The target is an ABC-type transport auxiliary lipoprotein component domain-containing protein from Alphaproteobacteria.

Target sequence: MLRSKMMTVLALILAGGLLAGCKTGTTPPPPQIFATDAYQPLNLNARRLEIIDNWQMPVADPYIGYRVSPLPSNILADWASHVLRPAGGSGEIIFDMKRVAVTMTDLPNKVGIDGLLTDQQSRKITAEIKVKIMWLQPVGGTQASADLSASHSITIRESATANEVNKVVNEAMKGALIRLDSQTRKELAKIDRIILR

Starting nanobody, numbered sequentially: QVQLVESGGGLVQAGDSLRLSCAASGRDFSPQIMGWFRQAPGKERERVASIFWVDGSTDYADSVKGRFTISRDNAKRTLYLQMNTLKPEDTAVYYCAALDEDDDLYWGQGTQVTVSS

In silico complex, binder last:
Amino acid sequence: MLRSKMMTVLALILAGGLLAGCKTGTTPPPPQIFATDAYQPLNLNARRLEIIDNWQMPVADPYIGYRVSPLPSNILADWASHVLRPAGGSGEIIFDMKRVAVTMTDLPNKVGIDGLLTDQQSRKITAEIKVKIMWLQPVGGTQASADLSASHSITIRESATANEVNKVVNEAMKGALIRLDSQTRKELAKIDRIILR
Amino acid sequence: QVQLVESGGGLVQAGDSLRLSCAASGRDFSPQIMGWFRQAPGKERERVASIFWVDGSTDYADSVKGRFTISRDNAKRTLYLQMNTLKPEDTAVYYCAALDEDDDLYWGQGTQVTVSS
């Protein structure tokens, strides 16, 4: 379902309920990778896929991605490695992760529109993905690229526990990823010969 | 386009129960907080109950605590209000409201509840 700006899709909730710690000097919980095998692969006219993580993950408010499990960048990379399948040919696909941000911001309780509906302070968790897909051809001079972005936001109460926040982050990432997958298929279909039969 | 459609209102006697429903429709709708409001003749609209969609946590006006129960069905995108032990002062037009992911507020058209003594 597409909102006036961004499509929102309710999808299967992945089991990513590990605690996300903000502790100094502690190892993060083991990553939980989304089950991305539910996405159909695209057989691409390429001999390889290169995934580049160009997102410098902030460790300060309002960003919370550093303290949740699995890491948002790992979720996105796993999707890319499953869906963007090199299936032969001479080209290369570069998947450049420009932004994989998860933020949590307060909604204004007494002045904001949420104050009409509830006396509880509300927070908005937003997952935002920005990527560039590049198709490089060594012969024939053909090059193409697509810039893609997707986001999904979920409103929670301020009193949510760290475990609840982690679950909602995973849900927000899943919603953003569903939108990204749809956009990727649409945009790559416009590029002549990038998708093999 | 988002539409909220209430149903289940009617005329009942004091002490009766009634269940209101609010069905949300529209391709681009993701409710975040939903609630019930009511407006009696000559009075301002007041909040009755609300629910956070993601986890089902609820909030109630003092006047309805213990008598009314708000709930939702995620799969049907439907909000409910179970109204027990109805009183004549509960007589009002009841409205469904929803806040979406972009912080846009939507209102239903309302359903009449009349409680006779």

Every structure and outcome here is a computed prediction, with no lab measurement behind it.

Problem: The binder's Phe52, in CDR2, lies against target Thr118, Ser122 and the Thr155–Arg157 strand. Any predicted binding penalty from F52W?

Solution: Yes, a large one, and the starting design remains the parent sequence. The candidate has no reliable pose, so there are no contacts to explain why.

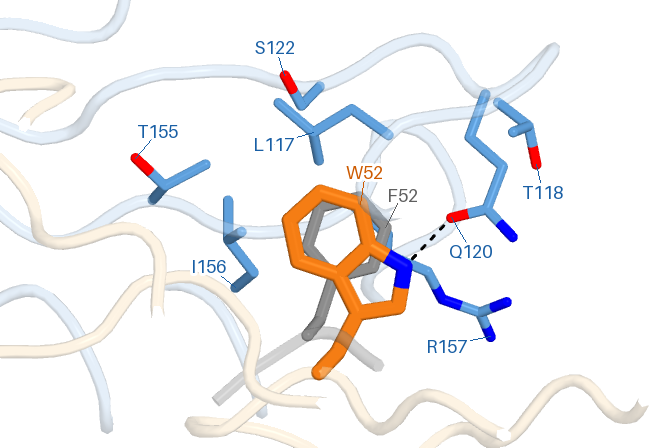
F52W (old side chain gray, new orange) near target Thr118, Ser122 and Thr155–Arg157 (blue). The close-ups each come from a single predicted structure, whose polar contacts are dashed; a bond that most other predictions lack is treated as absent in the text.

Problem: In CDR3, binder Leu99 touches target Ile113. Report the expected binding outcome of L99N relative to the parent sequence.

Solution: Likely improved, and the change is kept. Asn99 still touches Ile113, reaches target Leu117 and hydrogen-bonds to Asp114, while binder Arg47 gains a bond to the target's Leu116 backbone. A small amide probably suits a loop that mixes greasy and charged residues.

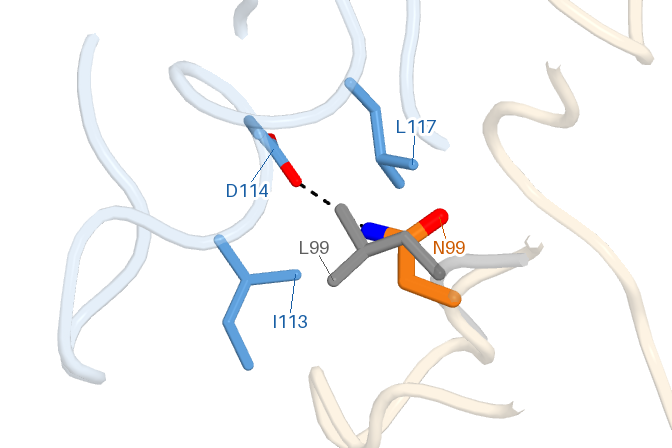
L99N beside target Ile113, Asp114 and Leu117.

Problem: Binder Ser30 grazes target His152, Gln32 rests on Ile154 and hydrogen-bonds to Thr155, and Asn99 holds the Ile113–Leu117 loop. Does combining S30D, Q32N and N99L enhance predicted binding?

Solution: No, it sharply reduces it, leaving no dependable pose, and the changes are dropped. Reverting position 99 undoes the earlier gain, and the shorter Asn32 may fall short of the strand, but their shares cannot be separated.

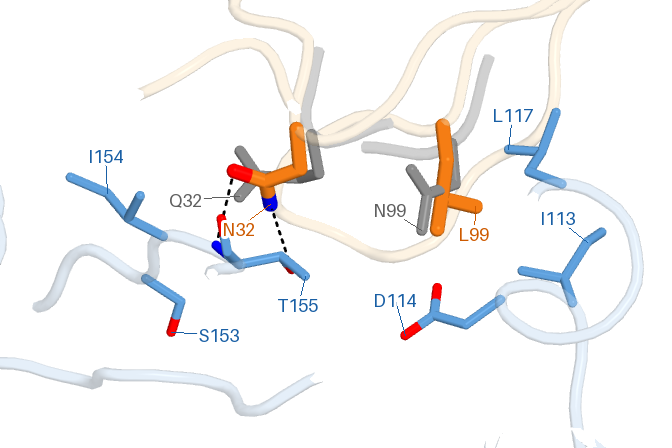
Q32N and N99L with target Ile113, Asp114, Leu117 and Ser153–Thr155.

Problem: Binder Phe52 now touches target Gln120 as well as Thr118, Ser122 and Thr155–Arg157. What does F52V do to modelled binding?

Solution: It weakens it greatly, so Phe52 stays. No convincing complex emerges. Valine is probably too small to span the surface that the ring covers.

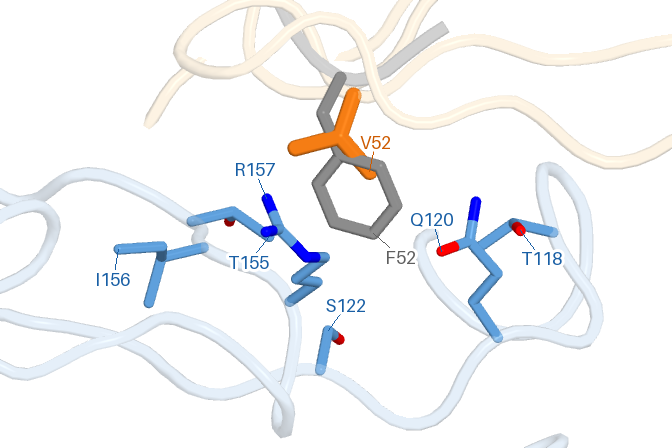
F52V near target Thr118, Gln120, Ser122 and Thr155–Arg157.

Problem: Binder Phe52 covers that same patch, Val54 touches target Ile154, Ile156 and Val168, and Asp104 has no steady partner. Any predicted penalty from F52W, V54Y and D104K together?

Solution: None; it's a bonus, and this candidate becomes the parent sequence. Trp52 lies on target Thr118, Ser122, Ile156 and Arg157. Tyr54 covers Ile156, Arg157 and Val168 and hydrogen-bonds to the Arg157 backbone, while Lys104 only brushes Ile113. The target's Arg157 trades its salt bridge from binder Asp55 to Asp59. Since F52W alone fared badly in the starting design, its effect appears to depend on the other residues present.

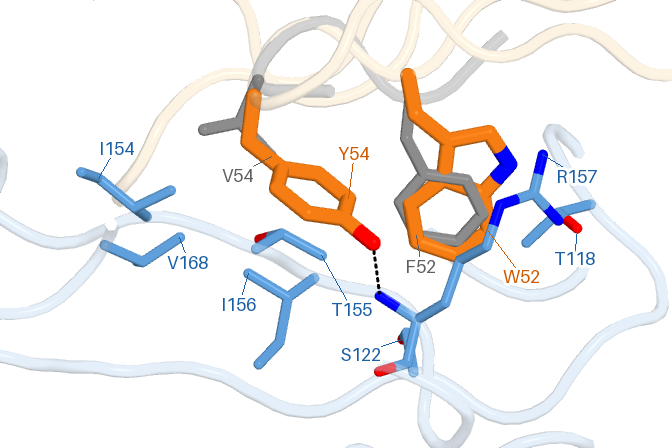
F52W and V54Y against target Ser122, Ile156, Arg157 and Val168.

Problem: Binder Ser30 skims target His152 and Arg179, and Trp52 sits on Ile156 and Arg157. Binder Glu101 hydrogen-bonds to target Lys124, His152 and Ser153 and forms a salt bridge with Arg179. Report the expected outcome of S30D, W52R and E101D.

Solution: Likely much impaired, and none is kept. Asp30 bonds to target His152, Arg52 bonds to Gln120, Gln121 and Ser122, and Asp101 retains the salt bridge but loses Lys124. The new hydrogen bonds may not repay losing an aromatic face and placing a positive charge beside target Arg157.

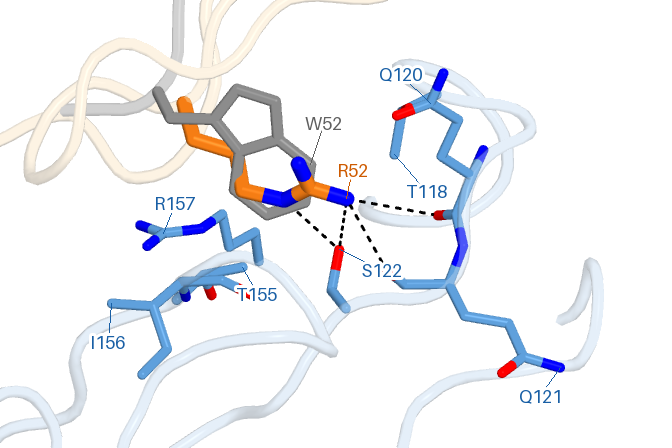
W52R among target Gln120–Ser122 and Thr155–Arg157.

Problem: Binder Ile33 touches target Leu117 and Thr118, and Trp52 bridges Thr118 and Ser122 to Ile156 and Arg157. Does the I33V, W52E variant enhance predicted binding?

Solution: No, it reduces it severely and is discarded. No trustworthy pose is found. Glutamate might seem a match for target Arg157, but both changes remove nonpolar surface, which probably matters more.

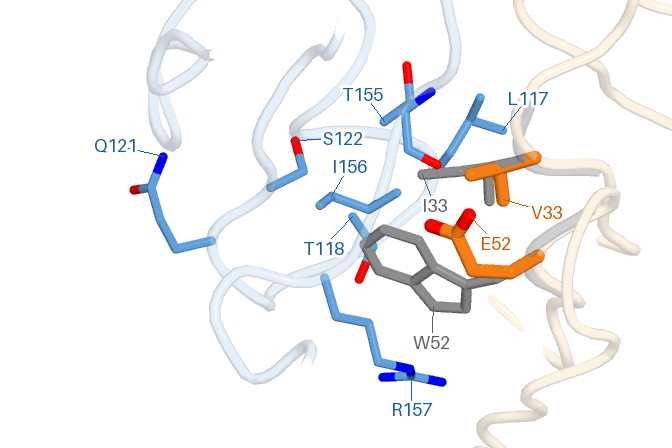
W52E and I33V laid onto the parent's pose, near target Leu117, Thr118 and Thr155–Arg157.

Problem: Binder Tyr54 covers target Ile156, Arg157 and Val168, while Glu101 links Lys124, His152, Ser153 and Arg179. What do Y54Q and E101D do to computed binding?

Solution: They weaken it greatly, with no settled pose, and the parent sequence stands. Losing the ring over a hydrophobic patch, shortening the acid, or both could be responsible.

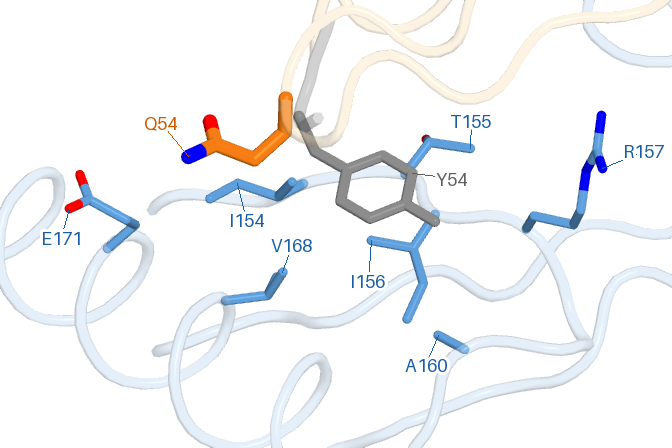
Y54Q near target Ile156, Arg157 and Val168.

Problem: Binder Asp103 forms a salt bridge with target Lys124. Any predicted penalty from D103N?

Solution: None, and no bonus either, so Asp103 stays. Asn103 makes only glancing contact with target Leu107, Ile113, Asp114 and Lys124. The salt bridge apparently contributes little, as is common for charge pairs exposed to water.

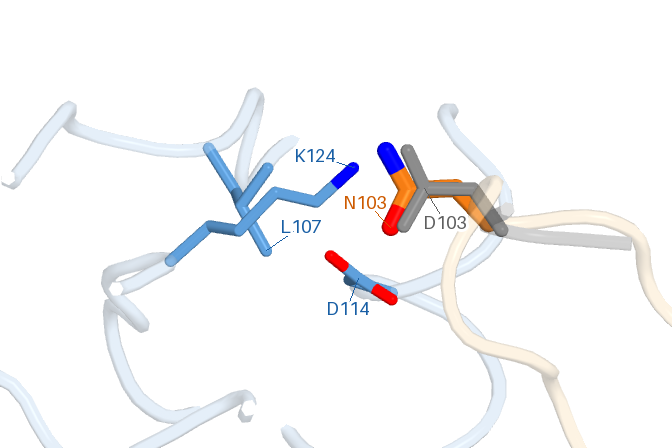
D103N with target Leu107, Asp114 and Lys124.

Problem: Binder Ala98 grazes target Leu117, and Asn99 rests against it. Report the expected outcome of A98L with N99T.

Solution: Likely much impaired, and both are dropped. Leu98 finds no steady partner, Thr99 touches target Ile113 and Leu117, and binder Arg47 loses its bond to the Leu116 backbone. The contacts hardly explain so large a loss; the bulkier leucine may disturb the base of CDR3.

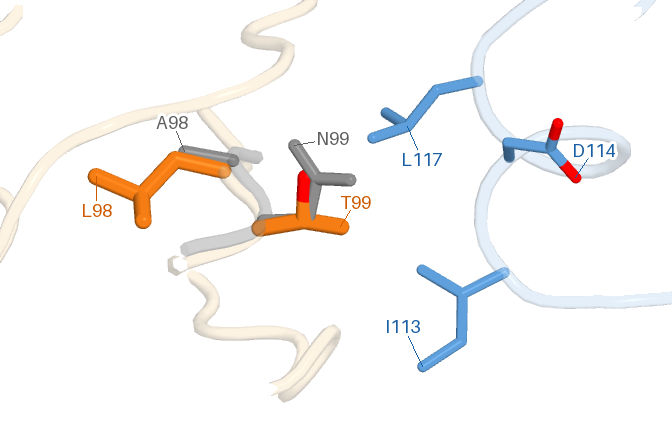
A98L and N99T near target Ile113, Asp114 and Leu117.

Problem: Binder Ser57 hydrogen-bonds to target Arg157, and Leu105 lies on Ile113 and Leu117. Does the S57I, L105I variant enhance predicted binding?

Solution: No, it reduces it, and the parent sequence is unchanged. Ile57 touches target Arg157 but cannot hydrogen-bond through its side chain, and Ile105 trades Leu117 for Leu116. Binder Tyr54 also slips from target Ile156 toward Ile154. The lost bond and this shift may both contribute.

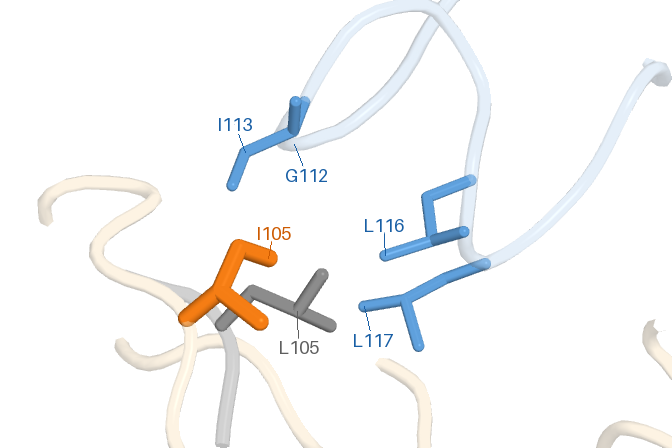
L105I beside target Ile113, Leu116 and Leu117.

Problem: Binder Asp55 sits near the like-charged target Glu164, Ser57 bonds to Arg157, and Leu105 touches Ile113 and Leu117. What do D55E, S57L and L105E do to modelled binding?

Solution: They weaken it greatly and are set aside. Glu55 gains a salt bridge to target Arg157 but remains close to Glu164. Leu57 gives up the hydrogen bond, and Glu105 keeps only Ile113. An acid is plausibly unwelcome by a loop carrying target Asp114, though no change is tested alone.

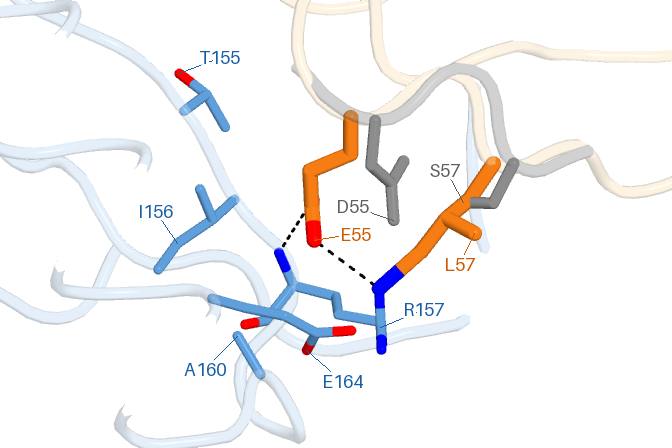
D55E and S57L near target Ile156, Arg157 and Glu164.

Problem: Binder Ser50 only brushes target Leu117, while Leu105 lies against it and Ile113. Any predicted penalty from S50N with L105S?

Solution: None; the pair is a bonus and gives the new parent sequence. Asn50 rests on target Leu117 and hydrogen-bonds to Gln120. Ser105 bonds to both the backbone and side chain of target Asp114. Binder Ile33 and Phe37 now reach Ile113, and Arg45 reaches Leu116. The smaller serine may let the target loop settle against the framework, although the two changes share the credit.

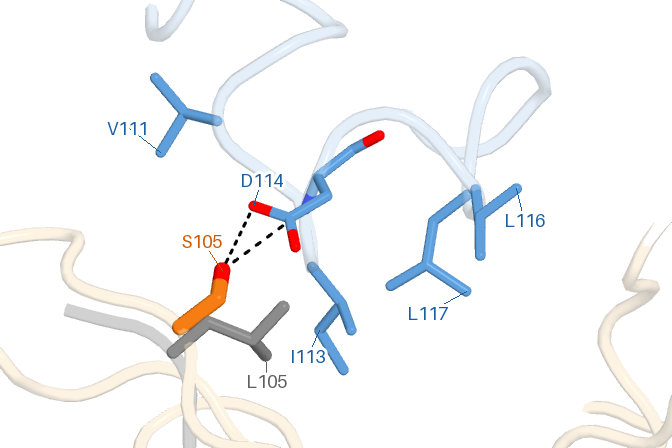
L105S with target Ile113, Asp114, Leu116 and Leu117.

Problem: Binder Tyr54 and Ser57 both hydrogen-bond to target Arg157, and Glu101 engages Lys124, His152, Ser153 and Arg179. Report the expected outcome of Y54W, S57Y and E101Q.

Solution: Likely much impaired, so none carries forward. Trp54 touches only target Ile154, Tyr57 leans on Arg157 without bonding, and Gln101 keeps just its backbone bond to Lys124. Losing polar anchors at both Arg157 and Arg179 is a probable cause.

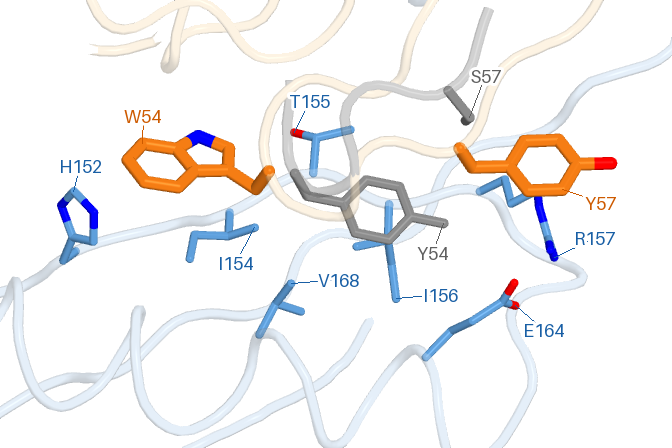
Y54W and S57Y near target Ile154, Ile156, Arg157 and Val168.

Problem: Binder Ala97 skims target Ile113, and Glu101 holds Lys124, His152, Ser153 and Arg179. Does the A97Y, E101D variant enhance predicted binding?

Solution: No, it reduces it sharply and is not kept. Tyr97 merely grazes target Asp114, Asp101 scarcely reaches His152, Ser153 and Arg179, and binder Phe37 and Asn99 lose Ile113. The acid may be too short, and the tyrosine may displace the target loop.

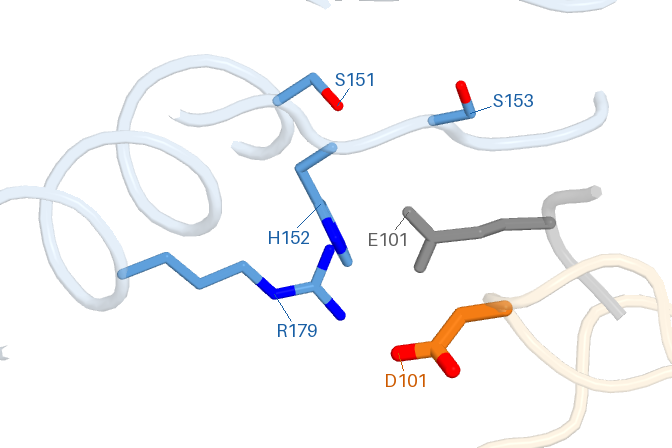
E101D near target His152, Ser153 and Arg179.

Problem: Binder Asn50 touches target Leu117, Trp52 lies on Ser122, Ile156 and Arg157, and both hydrogen-bond to Gln120. What do the reversions N50S and W52F do to computed binding?

Solution: They weaken it greatly, and the parent sequence stands. Ser50 still bonds to target Gln120 but loses Leu117. Phe52 covers much the same surface, yet lacks tryptophan's hydrogen-bond donor, and binder Tyr54 loses Ile156 and its bond to Arg157. This suggests that positions 50, 52 and 54 work together.

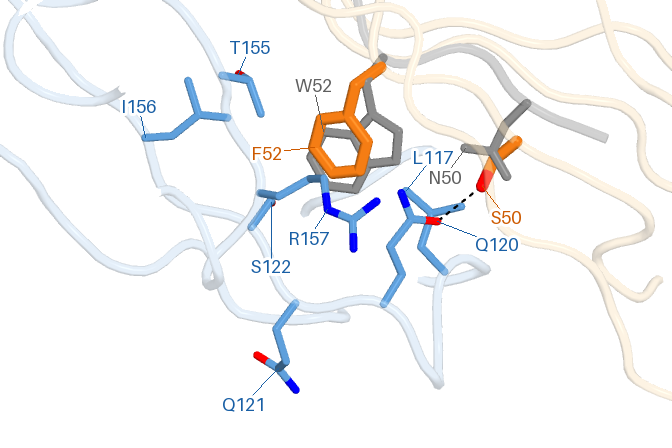
W52F and N50S with target Leu117, Gln120, Ser122 and Thr155–Arg157.

The best design carries S50N, F52W, V54Y, L99N, D104K and L105S, and is predicted to bind far better than the start, with a confidently modelled interface.

Final sequence: QVQLVESGGGLVQAGDSLRLSCAASGRDFSPQIMGWFRQAPGKERERVANIWWYDGSTDYADSVKGRFTISRDNAKRTLYLQMNTLKPEDTAVYYCAANDEDDKSYWGQGTQVTVSS

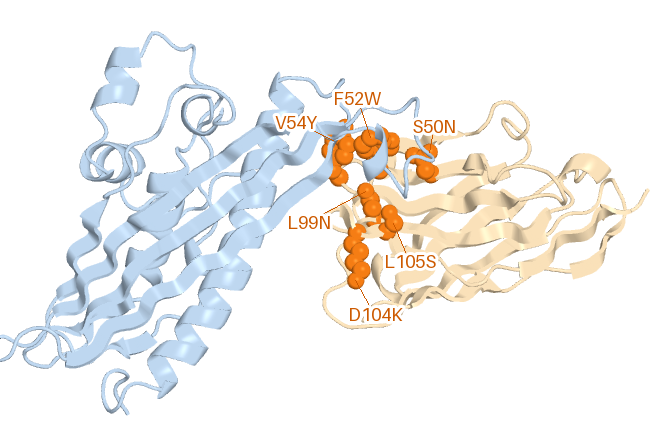
The final complex, with the target pale blue, the binder pale orange and the changed side chains as orange spheres.

Along the target's Ile154–Arg157 strand, the predictions favor binder Trp52 and Tyr54 together, backed by Gln32 at Thr155 and by Ser57 and Asp59 at Arg157. For the target's Ile113–Gln120 stretch, they favor nonpolar binder Ile33 and Phe37 alongside small polar residues: Asn50, Asn99 and Ser105. Binder Glu101 appears to supply the reach and charge for target His152 and Arg179, although it is never changed alone, whereas the charge at binder position 103 seems dispensable.

The predictions disfavor valine at binder position 52. With less certainty, because the changes come in groups, they also disfavor a charge at 52, replacing Tyr54 or Glu101, an acid at 105, and bulky side chains at 57, 97 or 98.